The patch of the target that this binder covers is a mixed one: greasy helix faces, a few polar and positively charged side chains, and loops at the edges. The target is an HMA domain-containing protein from bacteria, and domains of this family typically carry metal ions on a pair of cysteines. The binder is a small three-helix protein of 84 residues. Every structure and every outcome described here is a computational prediction; none of it has been measured in an assay.

The target sequence is: MNRHLISALALLTLPTAAVAAPERSTSFKVGNLTCPTCPIAVKTAMSRVPGVSRVTVDFTTKVATVTYDPARATPTAIAAASTKVGYPARIAAR

The starting binder sequence is: QSPIEQFYINLELVLDELKNQGAPDDWIKMAKKEFEDKGDDIRDSYENGKLSEKETREKIEALQQELVEFYEYFEEQKNNQKSQ

A model of the two together, with the target as the first chain:
């Protein structure tokens, strides 16, 4: 049985390039979160930034947490996207 | 931005999110018209002196609540379709 040679063919099936580049998460303090659709609006605006993969907005703490590819997106661009649609955002201290 | 202006901005962003989640274009067009018409009615009433600033904020907040409920309804329907 050639079952040992199947290991040599595994070289053709290794998805070593599938190791995702490290993403970063940055939190933002967000102003004007005073309405029930406000978190959705912030999420949509921040998600439009190329390289953003996840946005969560906590209405109680007024904090948006954003996961992004740092080669494609910056915290400054993400904050600006929210600010442009009426929700001033800045990088949260600590 | 005034509460009326912020409502129209939020409407566009909420509907864009629904479209990104797969809501049909005709459904988006119908929802857009319905919510814009309601926002226009509130704005016109304020500009014509029939609503105070406080009453206008209250009506806009209620309309924002209707919009989030519409969004949540779509999310519930989408999740139920995935089960089938």
């Amino acid at each position: 049985m050639n079952r040992h040679l199947i290991s040599a063919l595994a070289l053709l099936t290794l998805p070593t390039a599938a190791v995702a580049a490290p993403e970063r998460s940055t939190s933002f303090k967000v102003g004007n979160l005073t309405c029930p659709t406000c978190p959705i609006a912030v999420k949509t605006a921040m998600s439009r930034v190329p390289g953003v993969s996840r946005v969560t907005v906590d209405f109680t703490t007024k904090v948006a947490t954003v996961t992004y590819d740092p080669a494609r997106a910056t915290p400054t661009a993400i904050a600006a996207a929210s600010t442009k649609v009426g929700y001033p955002a800045r990088i949260a201290a600590r | 931005q005034s509460p009326i202006e912020q409502f129209y901005i939020n409407l566009e962003l909420v509907l864009d999110e629904l479209k990104n989640q797969g809501a049909p274009d005709d459904w988006i067009k119908m929802a857009k018209k319905e919510f814009e018409d309601k926002g226009d009615d509130i704005r016109d009433s304020y500009e014509n002196g029939k609503l105070s600033e406080k009453e206008t904020r209250e009506k806009i907040e209620a309309l924002q609540q209707e919009l989030v409920e519409f969004y949540e309804y779509f999310e519930e329907q989408k999740n139920n379709q995935k089960s089938q």

On the target, the covered surface includes helix residues Thr37, Ile40, Ala41, Thr44, Ala45, Arg48 and Val85, along with loop residues Cys35, Pro36, Gly86 and Tyr87. The binder meets it with its first and third helices. In the starting model, the first helix places Leu13 against Ala41, Thr44 and Val85, Val14 against Thr37 and Ile40, and Ile9 against Val85. Around these sit polar partners: Gln6 and Asn10 hydrogen bond to Tyr87, and Glu12 and Asp16 form salt bridges with Arg48. The third helix covers Pro36, Thr37 and Ile40 with Gln64, Leu67, Val68 and Tyr71. This starting design is the first reference, and each round changes the current reference by one or two mutations.

What happens when Asp16, on the binder's first helix, loses its charge through Asp16 to Ser? Predicted binding is much weaker, and the reference stays as it is. Asp16 packs against the target's Thr44 and forms a salt bridge with Arg48. With Ser16 the model no longer settles on a reliable placement, so there are no new contacts to read. A likely reason is charge: serine is neutral and cannot pair with the positive arginine.

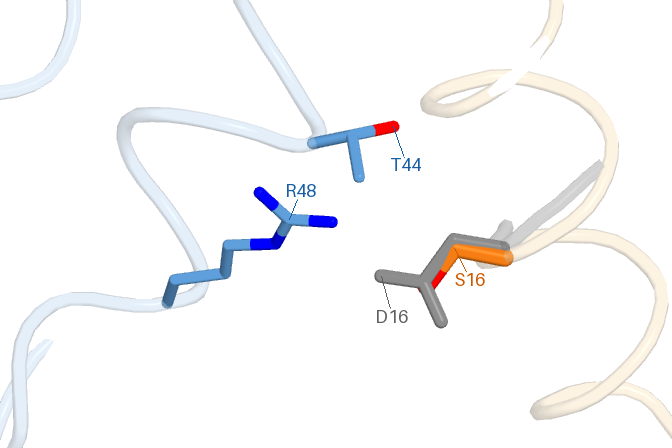
Asp16 to Ser on the binder, with the old side chain in gray, the new one in orange and the target's Thr44 and Arg48 in blue, the variant laid onto the earlier design's pose. Each close-up shows one of several predicted models, with close polar atoms joined by dashes; the text counts only contacts that most of the models share.

And if the mutation is Glu61 to Met, on the third helix? The modelled interface improves, and this design becomes the new reference. Glu61 only grazes the target's Thr34, Cys35 and Pro36, whereas Met61 packs against Cys35. The probable explanation is that a long nonpolar side chain suits this loop better than a charged one that has no partner there.

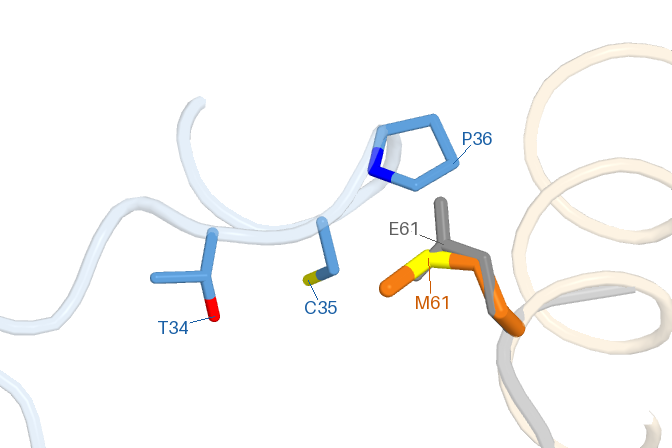
Glu61 to Met on the binder, near the target's Thr34, Cys35 and Pro36.

Does one extra carbon matter at position 68, also on the third helix, when the mutation is Val68 to Leu? It is predicted to be beneficial, and the reference now carries both Met61 and Leu68. Valine and leucine both pack on the target's Pro36, so the contact at this position is the same in kind. The difference appears next door, where Met61 now reaches Pro36 as well. The larger nonpolar side chain may help to fill out the cover over the proline.

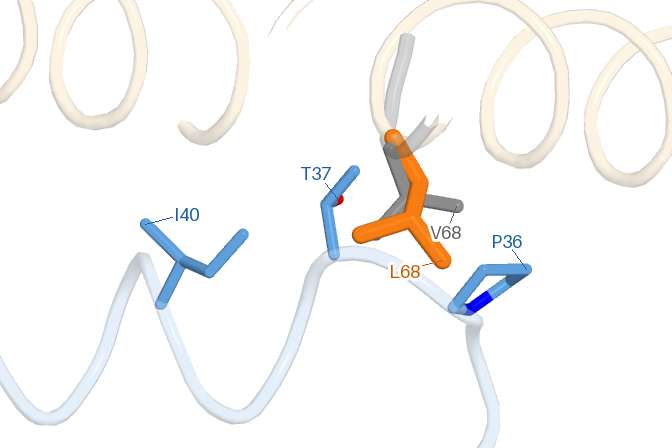
Val68 to Leu on the binder, near the target's Pro36, Thr37 and Ile40.

What does the first helix make of a reversed charge, Glu12 to Lys? The mutation is predicted to be strongly deleterious, so it is not kept. In the reference, Glu12 forms a salt bridge with the target's Arg48. Lys12 finds no lasting partner on the target, and the neighboring Leu13 loses its contact with Ala45. Lysine and arginine are both positive, so the likeliest reading is that an attraction has been swapped for a repulsion.

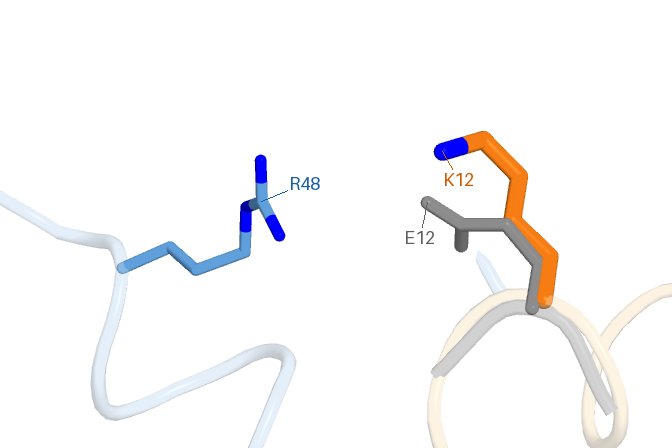
Glu12 to Lys on the binder, near the target's Arg48.

Can the middle of the first helix hold a charge, as in Leu13 to Asp? The model predicts a large loss in binding, and the reference is unchanged. Leu13 sits among the target's Ala41, Thr44, Ala45 and Val85. Asp13 leaves the complex without a dependable pose, so its own contacts cannot be described. Putting a charged side chain in a largely nonpolar setting is the probable cause.

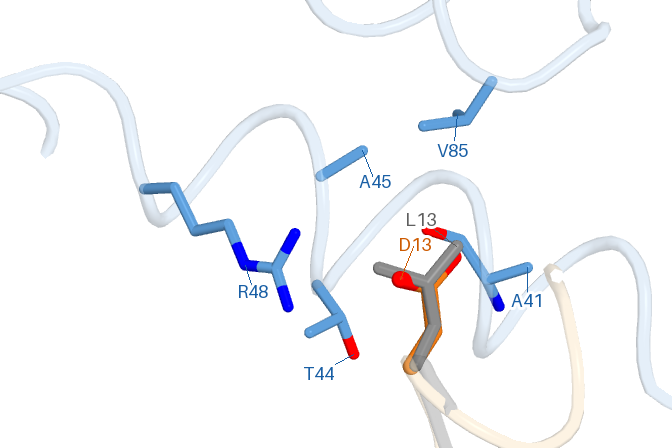
Leu13 to Asp on the binder, near the target's Ala41, Thr44, Ala45, Arg48 and Val85, the variant laid onto the earlier design's pose.

Would the other common positive residue do at position 12, through Glu12 to Arg? Here too, predicted binding is much weaker, and the reference keeps its glutamate. The salt bridge to the target's Arg48 disappears, and the new arginine lies close to that residue with the same charge. Leu13 again gives up Ala45. As with lysine at this position, like charges facing each other offer the simplest explanation.

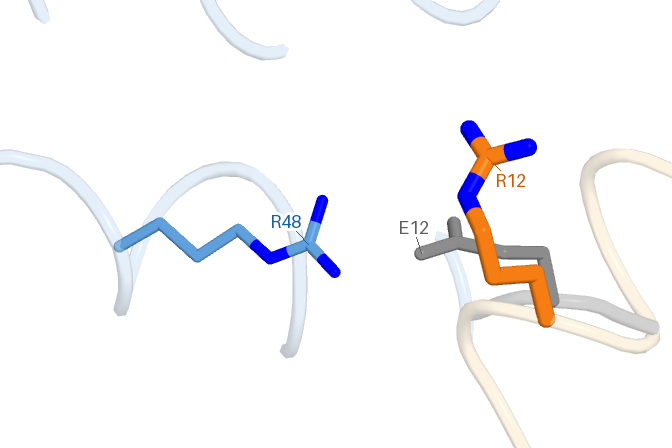
Glu12 to Arg on the binder, near the target's Arg48.

What if two positions turn to isoleucine together, Gln6 to Ile on the first helix and Leu68 to Ile on the third? The pair is predicted to be strongly deleterious and is dropped. Gln6 packs on the target's Tyr87 and hydrogen bonds to it, and its side chain also hydrogen bonds to the backbone of Val85. Leu68 packs on Pro36. Neither new isoleucine can be placed with any assurance. Isoleucine's side chain cannot hydrogen bond as glutamine's does, which may be part of the loss, but the two mutations come together and the blame cannot be divided.

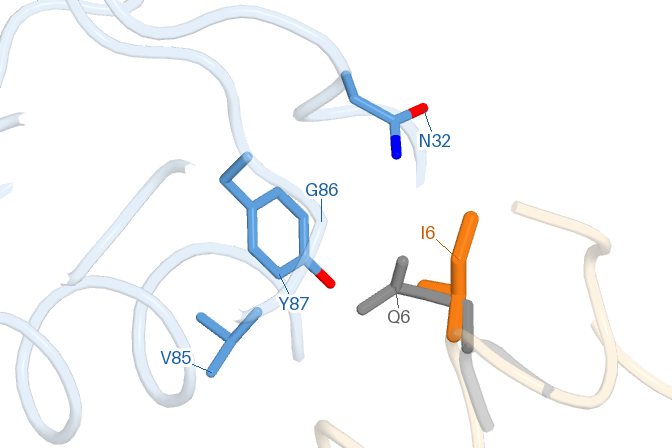
Gln6 to Ile on the binder, near the target's Asn32, Val85, Gly86 and Tyr87, the variant laid onto the earlier design's pose.

Is a nonpolar character enough at position 13, or does the exact side chain count, as tested by Leu13 to Met? The modelled interface deteriorates badly, and leucine stays in the reference. Met13 still packs on the target's Ala41, Thr44 and Ala45, and its own backbone hydrogen bonds to Thr44. It touches Arg48 but no longer Val85. Losing Val85 may contribute, though so much contact survives that the size of the drop is not really explained.

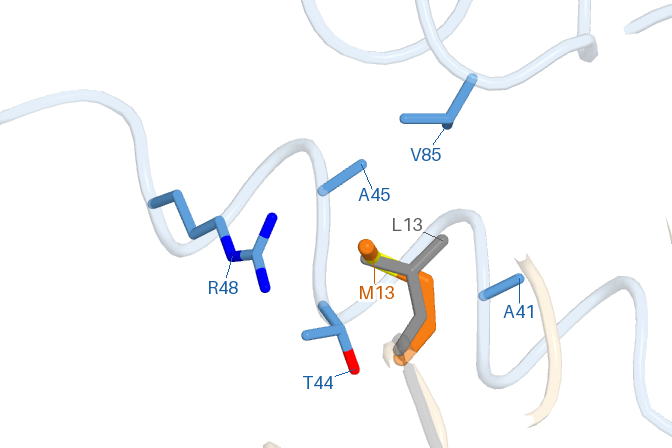
Leu13 to Met on the binder, near the target's Ala41, Thr44, Ala45, Arg48 and Val85.

How does the third helix take an aromatic ring, in Gln64 to Phe? A large loss is predicted, and the reference holds on to its glutamine. Gln64 packs on the target's Cys35 and Pro36 and hydrogen bonds to Thr37. Phe64 yields no trustworthy placement. Phenylalanine is bulkier and cannot replace that hydrogen bond with its side chain, and either property could be responsible.

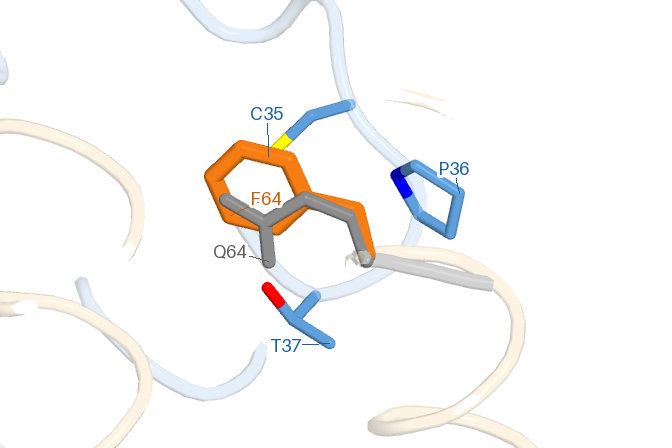
Gln64 to Phe on the binder, near the target's Cys35, Pro36 and Thr37, the variant laid onto the earlier design's pose.

Could Leu13 to Met fare differently with a partner on the same helix, Gln6 to Leu? The combination is predicted to bind much more weakly, and the reference stands. Leu6 still packs on the target's Tyr87, but the hydrogen bonds Gln6 makes to Tyr87 and to the backbone of Val85 are gone. Met13 keeps Ala41, Thr44 and Val85 and adds Arg48, while losing Ala45. Nearby, the salt bridge from Glu12 to Arg48 vanishes. Lost polar bonding at position 6 may add to the damage, but Leu13 to Met already fares badly alone, so the share due to Gln6 to Leu remains unknown.

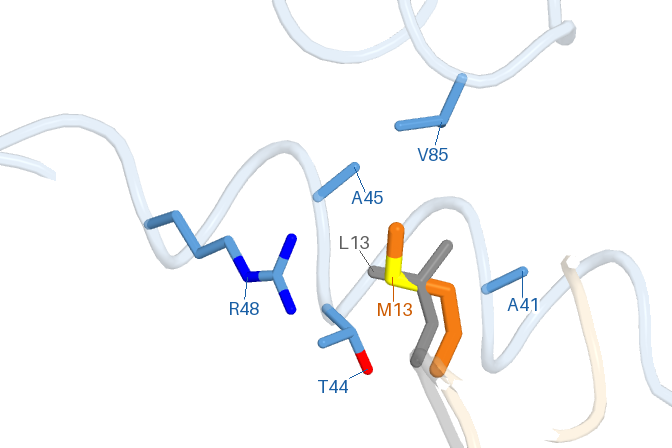
Leu13 to Met on the binder, from the round that also carries Gln6 to Leu, near the target's Ala41, Thr44, Ala45, Arg48 and Val85.

What becomes of a small polar residue on the first helix when it grows long and positive, as in Asn10 to Lys? Predicted binding falls sharply, and the mutation is not carried forward. Asn10 hydrogen bonds to two target residues, Thr37 and Tyr87. With Lys10 the model offers no pose firm enough to show what replaces those bonds. Lysine is both larger than asparagine and charged, so size, charge or both may be at fault.

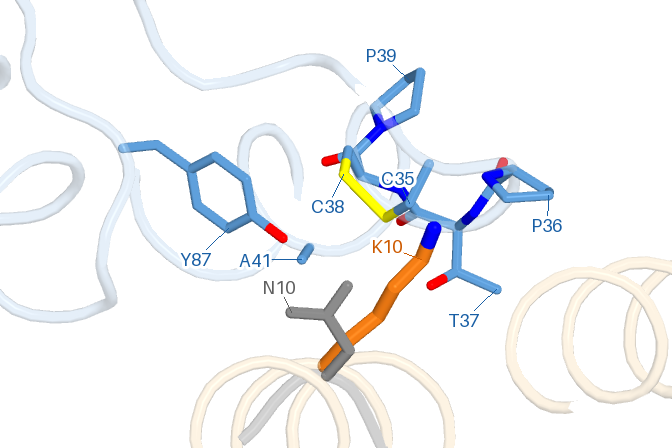
Asn10 to Lys on the binder, near the target's Cys35, Pro36, Thr37, Cys38, Pro39, Ala41 and Tyr87, the variant laid onto the earlier design's pose.

On the third helix, is Leu67 to Gln a tolerable switch from nonpolar to polar? It is predicted to be deleterious, a plain loss rather than a large one, and leucine remains. Both side chains pack on the target's Thr37, so the local contact hardly separates them. The changes lie elsewhere: Glu12 loses its salt bridge with Arg48, and Leu13 loses Ala45. Glutamine's polarity may suit the spot less well, but how a mutation here would disturb the first helix is not clear from the contacts.

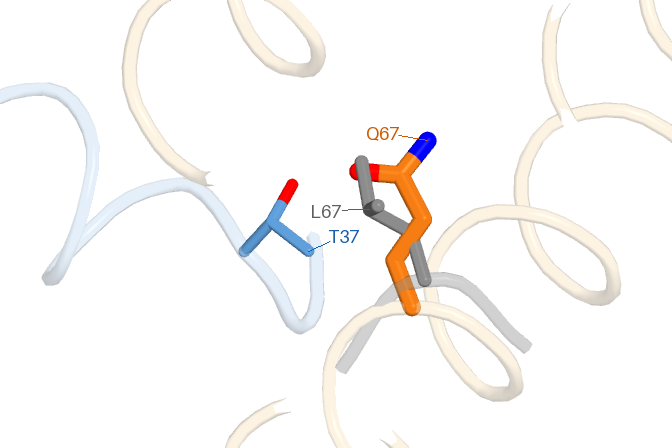
Leu67 to Gln on the binder, near the target's Thr37.

Back on the first helix, what does one added carbon do in Val14 to Ile? The model predicts a large loss, and the reference keeps valine. Val14 packs on the target's Thr37 and Ile40. Ile14 has no placement that can be relied on, so its contacts stay unknown. Since isoleucine is just as nonpolar as valine, the extra bulk is the natural suspect.

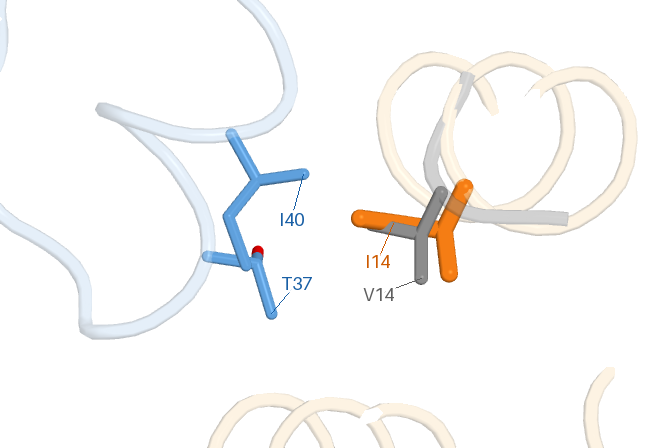
Val14 to Ile on the binder, near the target's Thr37 and Ile40.

Can the two helices change together, with Asn10 to Arg on the first and Gln64 to Met on the third? Binding is predicted to be much weaker, and neither mutation is retained. The reference has Asn10 hydrogen bonding to the target's Thr37 and Tyr87, while Gln64 hydrogen bonds to Thr37 and packs on Cys35 and Pro36. The model finds no convincing position for either replacement. Arg10 is large and charged, much like the lysine tried there before, but nothing in this round separates its effect from that of Met64.

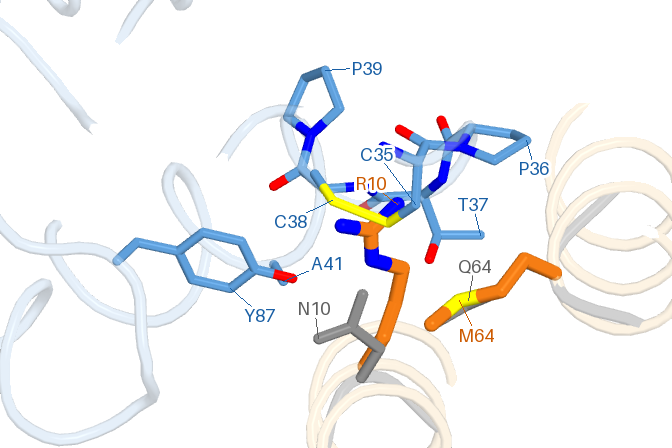
Asn10 to Arg and Gln64 to Met on the binder, near the target's Cys35, Pro36, Thr37, Cys38, Pro39, Ala41 and Tyr87, the variant laid onto the earlier design's pose.

If position 10 takes an uncharged aromatic instead, through Asn10 to Tyr, how does the interface respond? It is predicted to deteriorate severely, and asparagine stays. The bonds from Asn10 to the target's Thr37 and Tyr87 are again what is at stake, and again the variant gives no clear pose. Tyrosine carries no charge, so charge cannot account for every failure here; size is a property that lysine, arginine and tyrosine share.

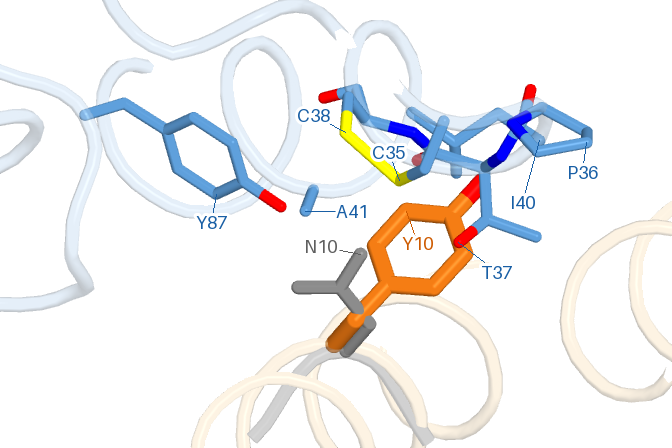
Asn10 to Tyr on the binder, near the target's Cys35, Pro36, Thr37, Cys38, Ile40, Ala41 and Tyr87, the variant laid onto the earlier design's pose.

What if position 68 turns polar, by Leu68 to Asn? The predicted loss is large, and the reference keeps its leucine. Asn68 still packs on the target's Pro36, yet its neighbors let go: Met61 loses Pro36, Gln64 loses Cys35, and Leu13 on the first helix loses Ala45. A smaller, polar side chain probably gives poorer nonpolar cover around the proline.

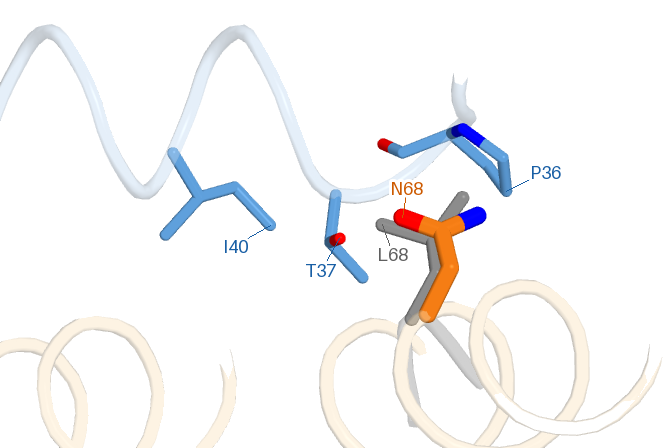
Leu68 to Asn on the binder, near the target's Pro36, Thr37 and Ile40.

Having seen position 14 grow, what follows when it shrinks, in Val14 to Ala? This mutation too is predicted to be strongly deleterious, and valine holds its place. Ala14 merely brushes the target's Ile40 and no longer reaches Thr37. The salt bridge between Glu12 and Arg48 is lost as well, as is Leu13's contact with Ala45. Alanine is probably too small to fill the space that valine occupies.

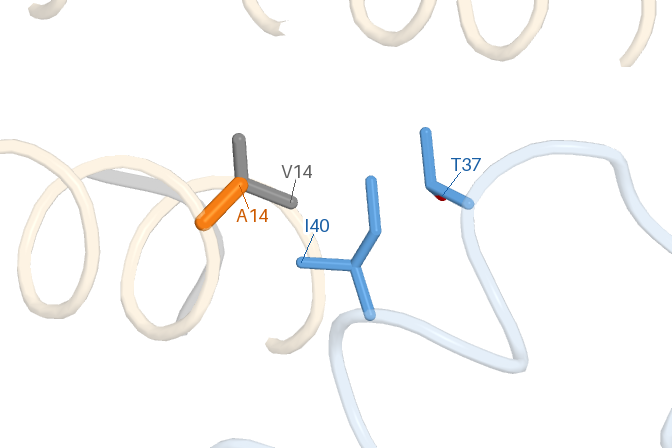
Val14 to Ala on the binder, near the target's Thr37 and Ile40.

How do two shorter polar residues do together, Glu17 to Ser on the first helix and Gln64 to Asp on the third? The pair brings a predicted gain, and both mutations enter the reference. By this stage Glu17 makes only passing contact with the target's Lys43 and Thr44, and Ser17 touches Ile40 and Thr44 just as lightly. Asp64 keeps Cys35, Pro36 and the hydrogen bond to Thr37, then adds packing on Thr37 and a side-chain hydrogen bond to that residue's backbone. The richer contacts at position 64 may underlie the gain, but the mutations are not tested apart, so the credit stays shared.

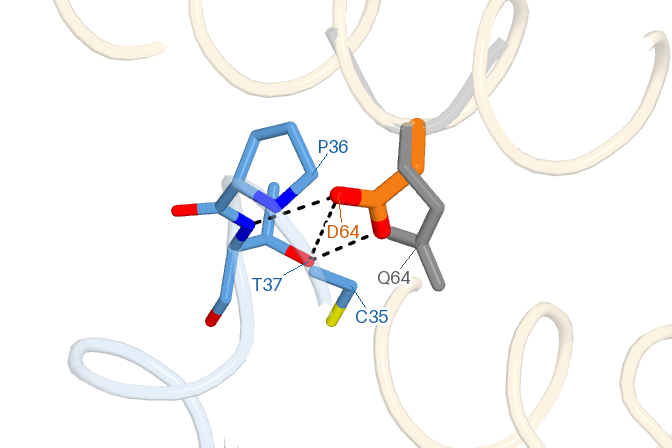
Gln64 to Asp on the binder, near the target's Cys35, Pro36 and Thr37.

Do Ile9 to Leu on the first helix and Leu67 to Lys on the third help as a pair? Predicted binding is weaker, by a plain margin, and the reference is left alone. Leu9 has only a light touch on the target's Val85, where Ile9 packs, and Lys67 has little more on Thr37, where Leu67 packs. Gln6 gains Gly86 and Leu68 gains Thr37, but Glu12 loses its salt bridge with Arg48 and Gln65 loses Pro36. A charged lysine may be a poor stand-in for a nonpolar leucine, though the share of each mutation is unresolved.

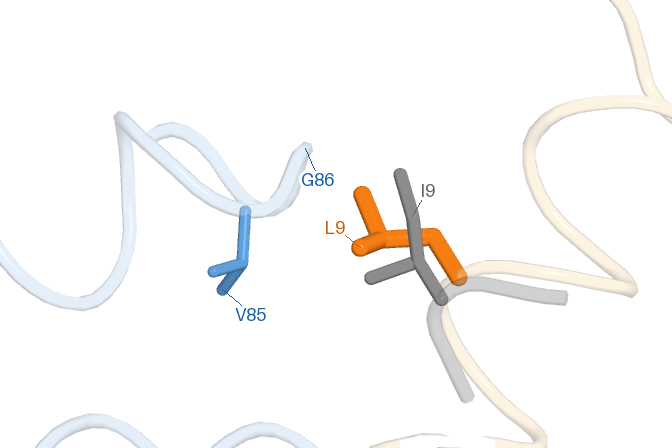
Ile9 to Leu on the binder, near the target's Val85 and Gly86.

The best design overall is therefore the reference that carries Glu17 to Ser, Glu61 to Met, Gln64 to Asp and Val68 to Leu. It is predicted to bind far better than the starting design, and its modelled interface is a confident one.

The final binder sequence is: QSPIEQFYINLELVLDSLKNQGAPDDWIKMAKKEFEDKGDDIRDSYENGKLSEKETREKIMALDQELLEFYEYFEEQKNNQKSQ

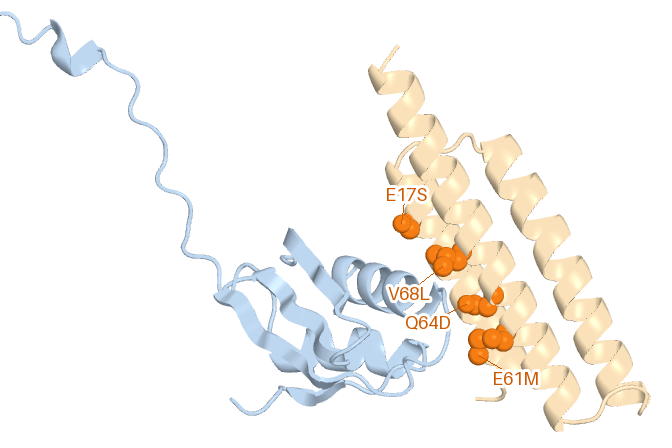
The whole final complex, with the target in pale blue, the binder in pale orange and the side chains that differ from the start as orange spheres.

What, then, does this target want from a binder? On the first helix, the predictions favor a nonpolar center flanked by negative charge. Leucine is the choice at position 13, over Ala41, Thr44, Ala45 and Val85; aspartate and even methionine fare much worse. Valine suits position 14, against Thr37 and Ile40, where both a larger and a smaller side chain lose heavily. Near the target's Arg48, the predictions favor glutamate at position 12 and aspartate at position 16. Positive residues at 12 are best avoided, and so is a neutral serine at 16.

Closer to Tyr87, asparagine at position 10 is favored for its hydrogen bonds to Thr37 and Tyr87, while lysine and tyrosine each do badly alone and arginine does so in a pair. Glutamine at position 6 bonds to Tyr87 and to the backbone of Val85. Its nonpolar replacements appear only in losing pairs, so the case for keeping it is sensible but unproven. The same caution applies to isoleucine at position 9.

On the third helix, the loop around Cys35 and Pro36 favors nonpolar cover: methionine at position 61 and leucine at 68, where valine is weaker and asparagine much weaker. Isoleucine at 68 is tried only in a pair. Leucine also looks best at 67, against Thr37. Position 64 is different, calling for a polar side chain that can hydrogen bond to Thr37. Phenylalanine there is strongly disfavored, and aspartate is promising, although its gain arrives together with serine at 17, whose own effect remains open.